User: How can a nanobody grip a surface where greasy side chains lie among charges of both signs? That is the problem at this site on RecO, a bacterial DNA repair protein.

Target: MERYDDDALVLSSVDYGESDRLVTLLTREHGKLTAFAAGARKSKRRFAGALEPFMRLRVHIVETRGSTVRLDGTDIVAGFYAAREDLSLIARALYAVELCRELTRDHEPQPELFALLESYLTRLDAKEAGPTSLLAFELSALAHAGLMPRFDSCSLCGGAPGERPRFDQAHGGAVCEPCGVRARESVAVPVALLSGLRALQEGARTPLPPELRARARGLLNVFIAHHLGRRLKSVDFMAQVGLD

Starting nanobody: QVQLQESGGGLVQAGGSLRLSCAASERTISDYNMGWFRQGPGKEREFAAAITSSGRKTYYADSVKGRFTISRDNDKNTVYLQMNSLKPDDTAVYYCAAVPAPISSILRLILGQNYWGQGTQVTVSS

This is the structural model for those sequences.
């Protein structure tokens, strides 16, 4: 039996039986964990609302050899309560945690990804995360997962993307027009979109124009779904609530 | 646990109005965050509206904002959805939803992690 404390962000939680919950946590030093929260459905004192998505916690963990992970207690570090008042901020927060859940392996520490997610949620809560900030967050999260899309060169030949570039998620990003013949699933994209996305990968703070943001949203949705093998559920919710 | 029964659905012309009701039993709705979801033909069930147990906050999907109003009447143990300026795309089965307020946030209701009613059909003709 091992006991430890860690910093955590709640990625998801679900009801388990009549009185309990299973909670998926991204922890700073112990990676992604799914922990059993005994009595969480019934007790007002034990977890007091801490097990909601994107809560920032200090967690008390008990692990046993039977691979059972138990959440022994929590302390709320930040609840991001201002973000929870605004449906569009909720949608972006839920997407951010779902993406991190799908990009991480169990028990593998990724403290840089933890810091990235915490920072993004903090900016959402402060009303300081503009609509382009989600794209920047996604590109950084993909880079940490080793899935960095290529925007500055052809993914097939290595040459310049040219004046009529295409995007092909299966080949990892941009393709030039000649290579696009062989990339049957590729779609034509504006040069400005590729340069804008590359700038975001490099840390630029300049917002994309709305039409380029919409195209970028579509490209990243397709890229992520291809590499994960499924569409993220939170993408549909973002569409239902409309991004500000 | 809480039992939910929807009513007030039916056939209505485009541009018309309907008021849906969700009567609760076995529990008082003052202890619950309440909401409405809908499922159109061939579509997944989707969020439409929610209201906190206090009634102080309401939430709407973009597709219904400005046209639908959720409200609650704790004395009648009933939640309402006033639907105005109805469109054919509003045709769906509408479901009432509830989640316990003191333990669960409105977020669980938005995520569909709640108790459901049986649904009521709304059909909007051109």
């Amino acid at each position: 039996m091992e006991r430890y404390d860690d910093d955590a962000l709640v990625l998801s939680s679900v009801d388990y039986g009549e009185s309990d919950r299973l909670v998926t946590l991204l922890t700073r030093e112990h990676g992604k964990l799914t922990a059993f929260a005994a009595g969480a459905r019934k007790s007002k004192r034990r977890f007091a609302g801490a097990l909601e998505p994107f809560m920032r916690l200090r967690v008390h963990i008990v692990e046993t050899r039977g691979s059972t992970v138990r959440l022994d207690g929590t302390d709320i570090v930040a609840g991001f309560y201002a973000a929870r008042e605004d449906l569009s901020l909720i949608a972006r927060a839920l997407y951010a945690v779902e993406l991190c859940r799908e990009l991480t392996r169990d028990h593998e520490p990724q403290p840089e990804l933890f810091a990235l997610l915490e920072s993004y949620l903090t900016r959402l809560d402060a009303k300081e995360a503009g609509p382009t900030s989600l794209l920047a967050f996604e590109l950084s999260a993909l880079a940490h997962a080793g899935l960095m899309p290529r925007f500055d060169s052809c993914s097939l030949c290595g040459g310049a993307p040219g004046e009529r570039p295409r995007f092909d998620q299966a080949h990892g990003g941009a393709v030039c027009e000649p290579c696009g013949v062989r990339a049957r699933e590729s779609v034509a994209v504006p040069v400005a979109l590729l340069s804008g996305l590359r700038a975001l990968q490099e840390g630029a703070r300049t917002p994309l124009p709305p039409e380029l943001r919409a195209r970028a949203r579509g490209l990243l949705n397709v890229f992520i779904a291809h590499h994960l093998g499924r569409r993220l559920k939170s993408v549909d919710f973002m569409a239902q609530v409309g991004l500000d | 646990q809480v039992q939910l029964q929807e009513s007030g659905g039916g056939l209505v012309q485009a541009g018309g109005s309907l008021r849906l009701s969700c009567a609760a039993s076995e529990r008082t709705i003052s202890d619950y965050n309440m909401g409405w979801f809908r499922q159109g033909p061939g579509k997944e069930r989707e969020f439409a509206a929610a209201i906190t147990s206090s009634g102080r906050k309401t939430y709407y999907a973009d597709s219904v904002k400005g046209r639908f109003t959720i409200s609650r009447d704790n004395d009648k143990n009933t939640v309402y959805l006033q639907m105005n300026s109805l469109k054919p795309d509003d045709t769906a089965v509408y479901y009432c939803a509830a989640v316990p307020a003191p333990i669960s946030s409105i977020l669980r209701l938005i995520l569909g992690q709640n108790y459901w009613g049986q649904g009521t059909q709304v059909t909007v003709s051109s």

Reply: It has to cover nonpolar surface while leaving each charge with a partner or with water. The starting model approaches RecO with CDR3, CDR2 and part of the framework, numbered here sequentially along the chain. All structures and binding outcomes are computed predictions, and none has been measured.

User: What does Y59R do to the starting design?

Reply: The calculation strongly disfavors it. The binder's Tyr59, in CDR2, rests against Glu85 and Leu87 in a helical part of RecO. Arginine might seem a match for the glutamate, but the mutant has no reliable pose, possibly because a flexible, charged chain covers the leucine less well than a ring.

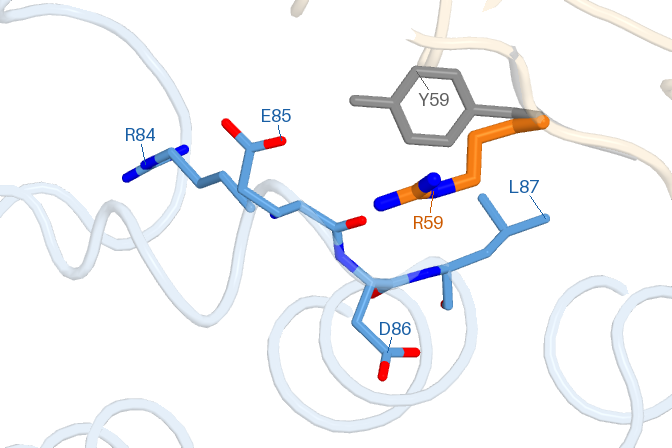
Y59R laid onto the earlier pose near RecO's Glu85 and Leu87, with the old side chain gray, the new one orange and target residues blue. The close-ups each come from a single predicted structure, whose polar contacts are dashed; the discussion ignores those that don't recur across predictions.

User: And Y59R+L107M?

Reply: This pair is also strongly disfavored. Leu107, in CDR3, ordinarily lies against the target's Pro53, Phe54, Ile90 and Leu94, but no dependable pose emerges here. Since Y59R is so costly alone, we cannot judge the methionine separately.

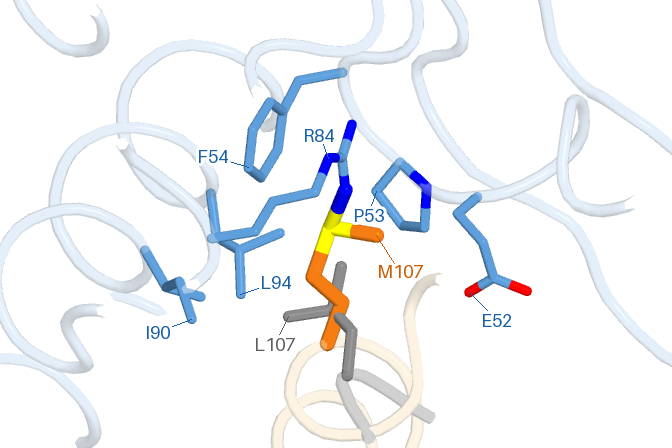
L107M with RecO's Pro53, Phe54, Ile90 and Leu94.

User: What about L107K alone?

Reply: It is disfavored by a wide margin. The model cannot place this mutant with confidence. Lysine would bring a charge into the nonpolar patch that leucine fills, probably giving up water without finding a partner.

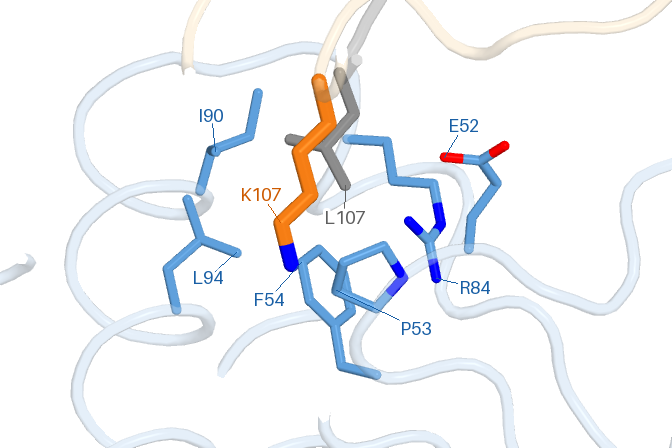
L107K laid onto the earlier pose beside RecO's Pro53, Phe54, Ile90 and Leu94.

User: How does L111K fare?

Reply: The calculation disfavors it, though less severely. The binder's Leu111, also in CDR3, touches RecO's Leu94, and with lysine the pose becomes uncertain. A charge seems ill suited to this part of the patch too.

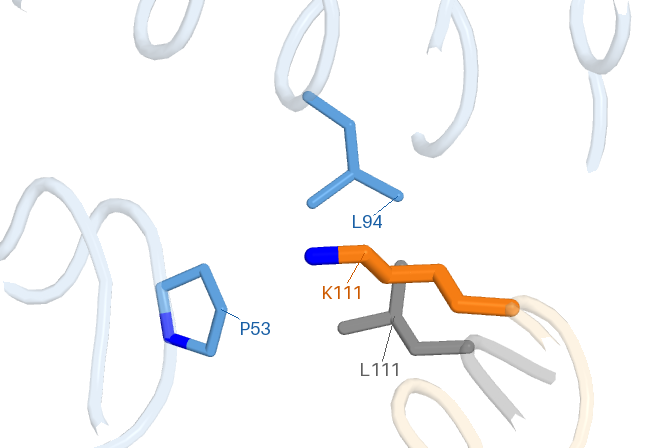
L111K near RecO's Pro53 and Leu94.

User: What happens with R108D?

Reply: The calculation is essentially indifferent. Arg108, in CDR3, forms a salt bridge with the target's Asp15 but also lies against the like-charged Arg21. Aspartate pairs with Arg21 instead, and the binder's Pro102 picks up contact with RecO's Lys44. The gains and losses plausibly cancel, and the starting design remains the running best.

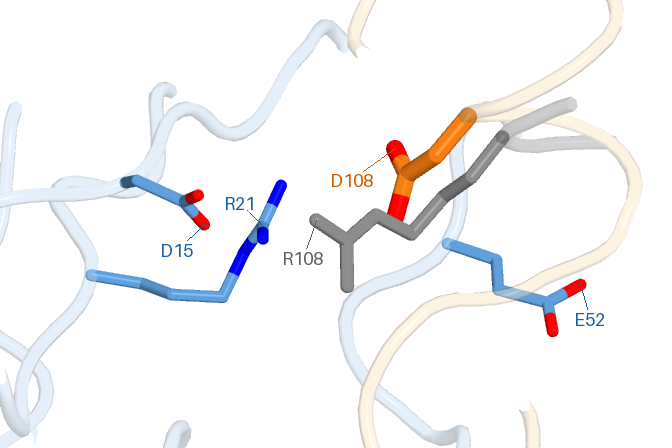
R108D among RecO's Asp15, Arg21 and Glu52.

User: And Y59K?

Reply: It is heavily disfavored. Tyrosine's packing against the target's Glu85 and Leu87 is replaced by no trustworthy pose. As with arginine, a positive charge apparently cannot stand in for the ring.

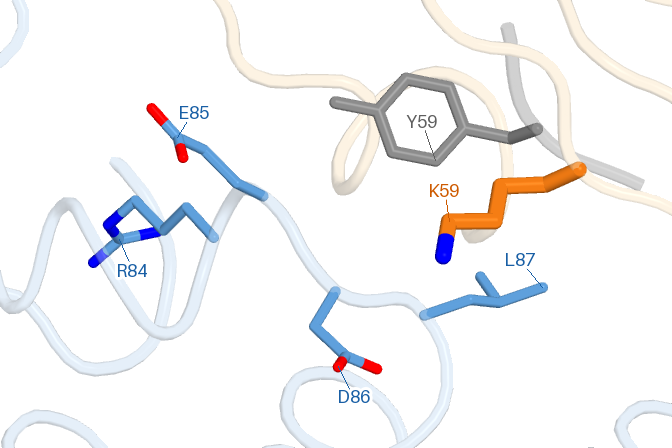
Y59K beside RecO's Arg84, Glu85 and Leu87.

User: What does I103D do?

Reply: The calculation strongly favors it, and this mutant becomes the running best. Neither isoleucine nor aspartate at this CDR3 position touches RecO consistently, so direct contacts do not explain the gain. An effect on loop shape or overall charge is conceivable, but that is conjecture.

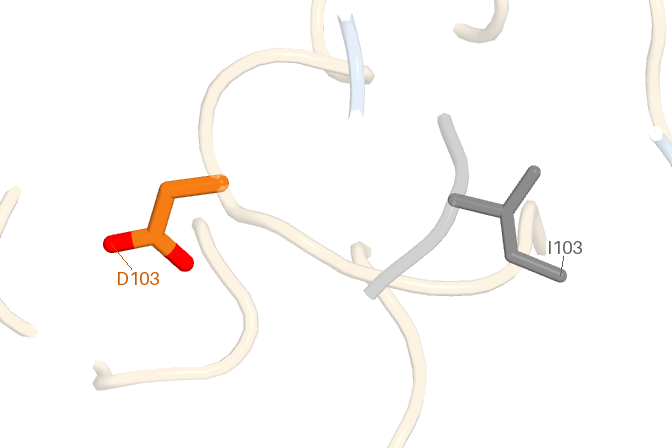
I103D with the old binder laid onto the new pose and no target residue close enough to draw.

User: With Asp103 in place, what does R108D do?

Reply: Now it is disfavored. In the running best, Arg108 pairs with the target's Asp15 and lies against Arg21 and Glu52, whereas Asp108 finds no lasting partner. The binder's Lys57 and Tyr59 also lose hydrogen bonds to the backbone of RecO's Glu85 and Arg84, respectively, and Leu107 leaves Ile90. A swap that is neutral in one background can be costly in another.

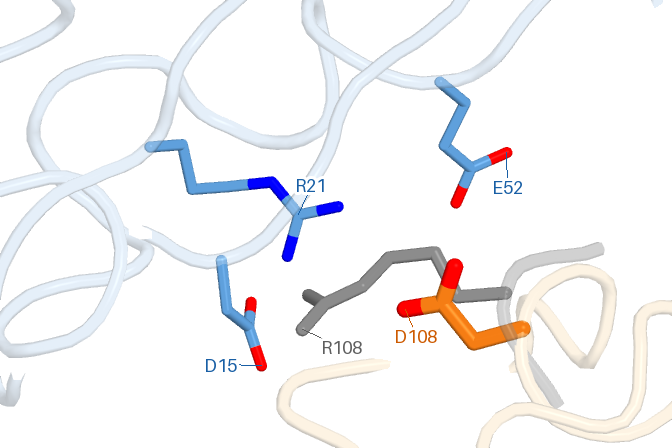
R108D in the Asp103 background, near RecO's Asp15, Arg21 and Glu52.

User: How about K57H?

Reply: It is neither favored nor disfavored, so the running best keeps its lysine. Histidine gives up this CDR2 residue's packing and backbone hydrogen bond with the target's Glu85. The binder's Tyr59 loses its hold on Arg84 and Glu85, while its Asp62 gains contact with RecO's Gly242. Those polar contacts therefore look dispensable or replaceable.

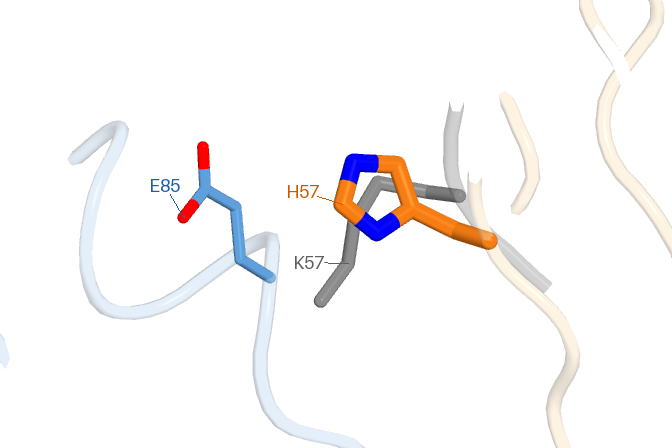
K57H next to RecO's Glu85.

User: What comes of Y59N+S105I?

Reply: Together they are strongly disfavored. In the running best, Tyr59 bonds to the backbone of RecO's Arg84 and packs against Glu85, Leu87 and Ile90, while Ser105 in CDR3 only grazes Glu52. The mutant yields no credible pose. Losing the ring would fit the earlier results, but the isoleucine may share the blame.

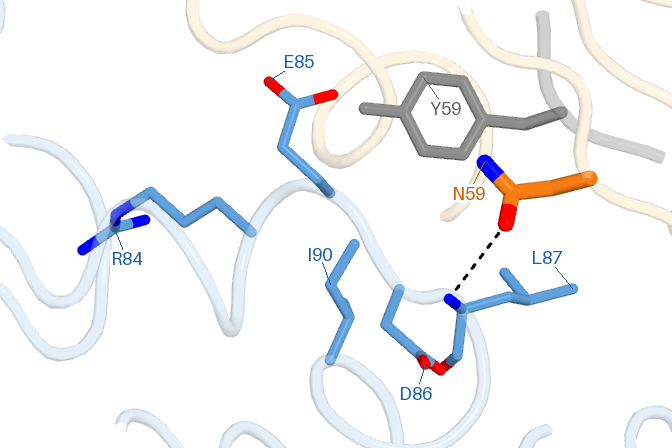
Y59N beside RecO's Arg84, Glu85, Leu87 and Ile90.

User: And Y59R on the running best?

Reply: Once more the calculation strongly disfavors it. No reliable pose replaces tyrosine's backbone bond and its packing on the target's Glu85, Leu87 and Ile90. The benefit of Asp103 does not rescue this swap.

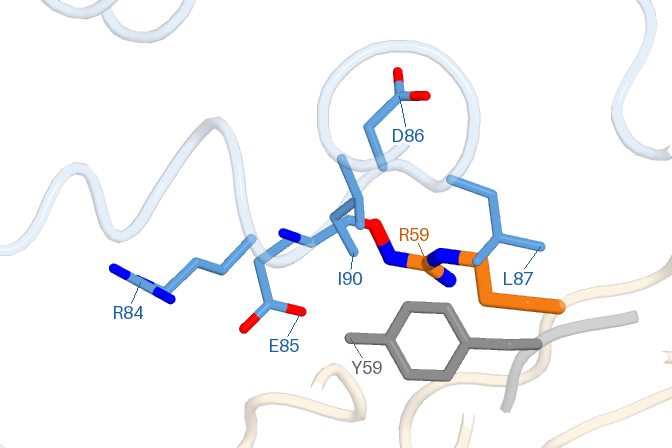
Y59R in the Asp103 background, near RecO's Arg84, Glu85, Leu87 and Ile90.

User: What about S104T+L111G?

Reply: That mutant is disfavored. In CDR3, Ser104 brushes the target's Gly49 and Glu52, and Leu111 packs on Leu94. Neither replacement keeps a steady contact, although the framework's Phe47 gains a backbone hydrogen bond to RecO's Gln240. Removing the leucine side chain is a plausible cause, given L111K, but the two swaps are not separated.

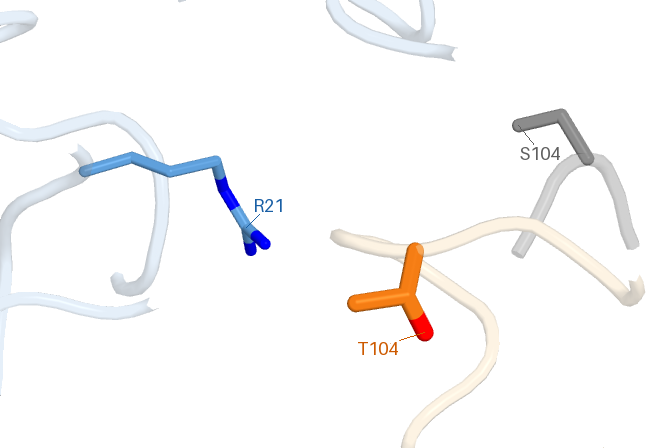
S104T with the old binder laid onto the new pose, near RecO's Arg21.

User: How does S105R fare?

Reply: It is favored by the calculation and joins Asp103 in the running best. Where serine grazes the target's Glu52, arginine also reaches Ala40 and Arg41, though only lightly. Elsewhere, the binder's Phe47 gains the backbone bond to Gln240 and Asp62 meets Gly242, while Arg108 loses its salt bridge to Asp15. The gain may reflect a small resettling of the interface, since arginine's own contacts are so faint.

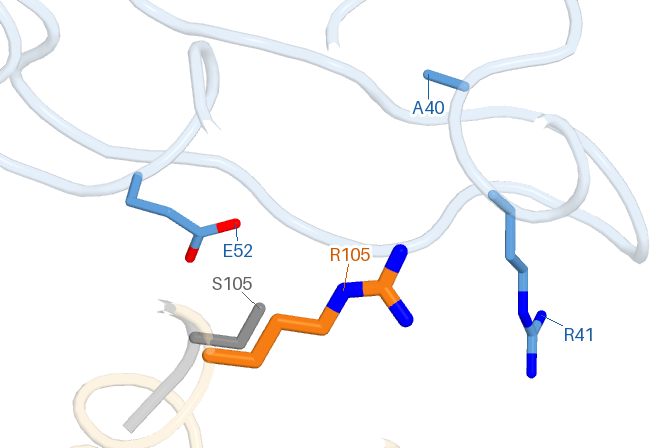
S105R near RecO's Ala40, Arg41 and Glu52.

User: What does R108H do from there?

Reply: The calculation disfavors it. Arg108 now forms a salt bridge with the target's Glu52 while still lying against Arg21, and histidine makes hydrogen bonds to both instead. The binder's Lys57 gains a salt bridge with Glu85, but Arg105 crowds the like-charged Arg21, Gln113 loses its bond to the Ser13 backbone, and Asp62 leaves Gly242. The new bonds apparently do not repay these costs.

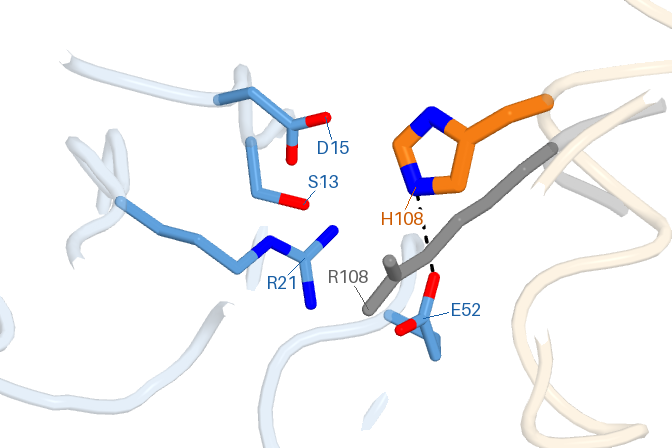
R108H among RecO's Ser13, Asp15, Arg21 and Glu52.

User: And R56G+I110L?

Reply: The pair is favored, and both swaps enter the running best. Position 56 in CDR2 makes no steady contact either way. In CDR3, Ile110 touches the target's Phe237, while Leu110 reaches Leu94 as well. The binder's Leu111 adds Pro53, and Arg105 bonds to the Ala40 backbone, although Phe47 leaves Phe237 and Asp62 lets go of Gln240 and Val241. Fuller nonpolar packing could explain the gain, but neither swap can be credited alone.

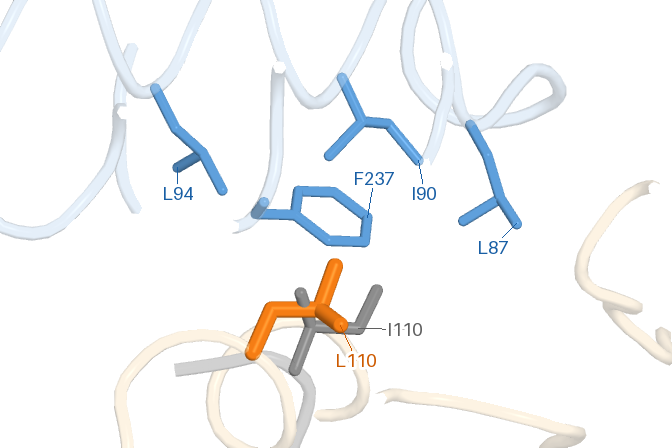
I110L beside RecO's Leu87, Ile90, Leu94 and Phe237.

User: Which design is best overall?

Reply: The one carrying R56G+I103D+S105R+I110L. The calculation strongly favors it over the start, and its interface is predicted with confidence.

Final nanobody: QVQLQESGGGLVQAGGSLRLSCAASERTISDYNMGWFRQGPGKEREFAAAITSSGGKTYYADSVKGRFTISRDNDKNTVYLQMNSLKPDDTAVYYCAAVPAPDSRILRLLLGQNYWGQGTQVTVSS

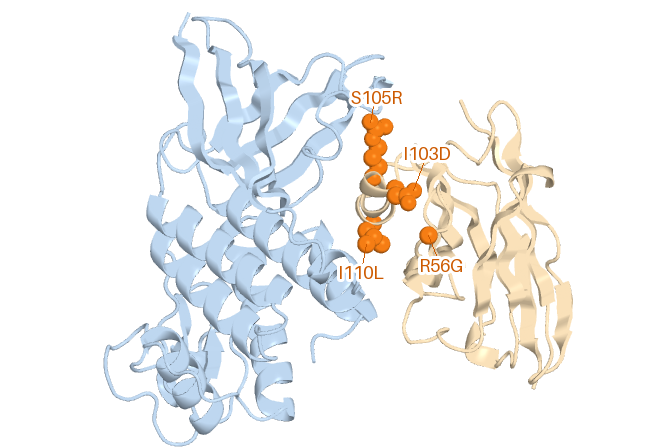
The final complex, with RecO pale blue, the nanobody pale orange and the side chains that differ from the start as orange spheres.

User: So what does this target want from a binder?

Reply: The predictions favor nonpolar side chains over its greasy patch. The binder's Leu107 covers RecO's Phe54 and Ile90, Leu110 covers Leu94 and Phe237, and Leu111 covers Pro53 and Leu94. Tyr59 and Phe47 lie against the target's Leu87, with tyrosine preferred over every alternative tried at 59.

Around that core, the models favor long polar side chains. The binder's Arg105 bonds to the backbone of RecO's Ala40 and Ser43, and Arg108 pairs with Glu52 despite the nearby Arg21. The binder's Asp31 and Gln113 add polar links, to the target's Lys44 and to Ser13 and Arg21, respectively. Aspartate at binder position 103 brings the largest predicted gain without any steady contact.

The predictions argue against positive charge at binder positions 59, 107 and 111, and against replacing Arg108 with aspartate or histidine once Asp103 is present. A nearby opposite charge on RecO is not reason enough to give up good packing.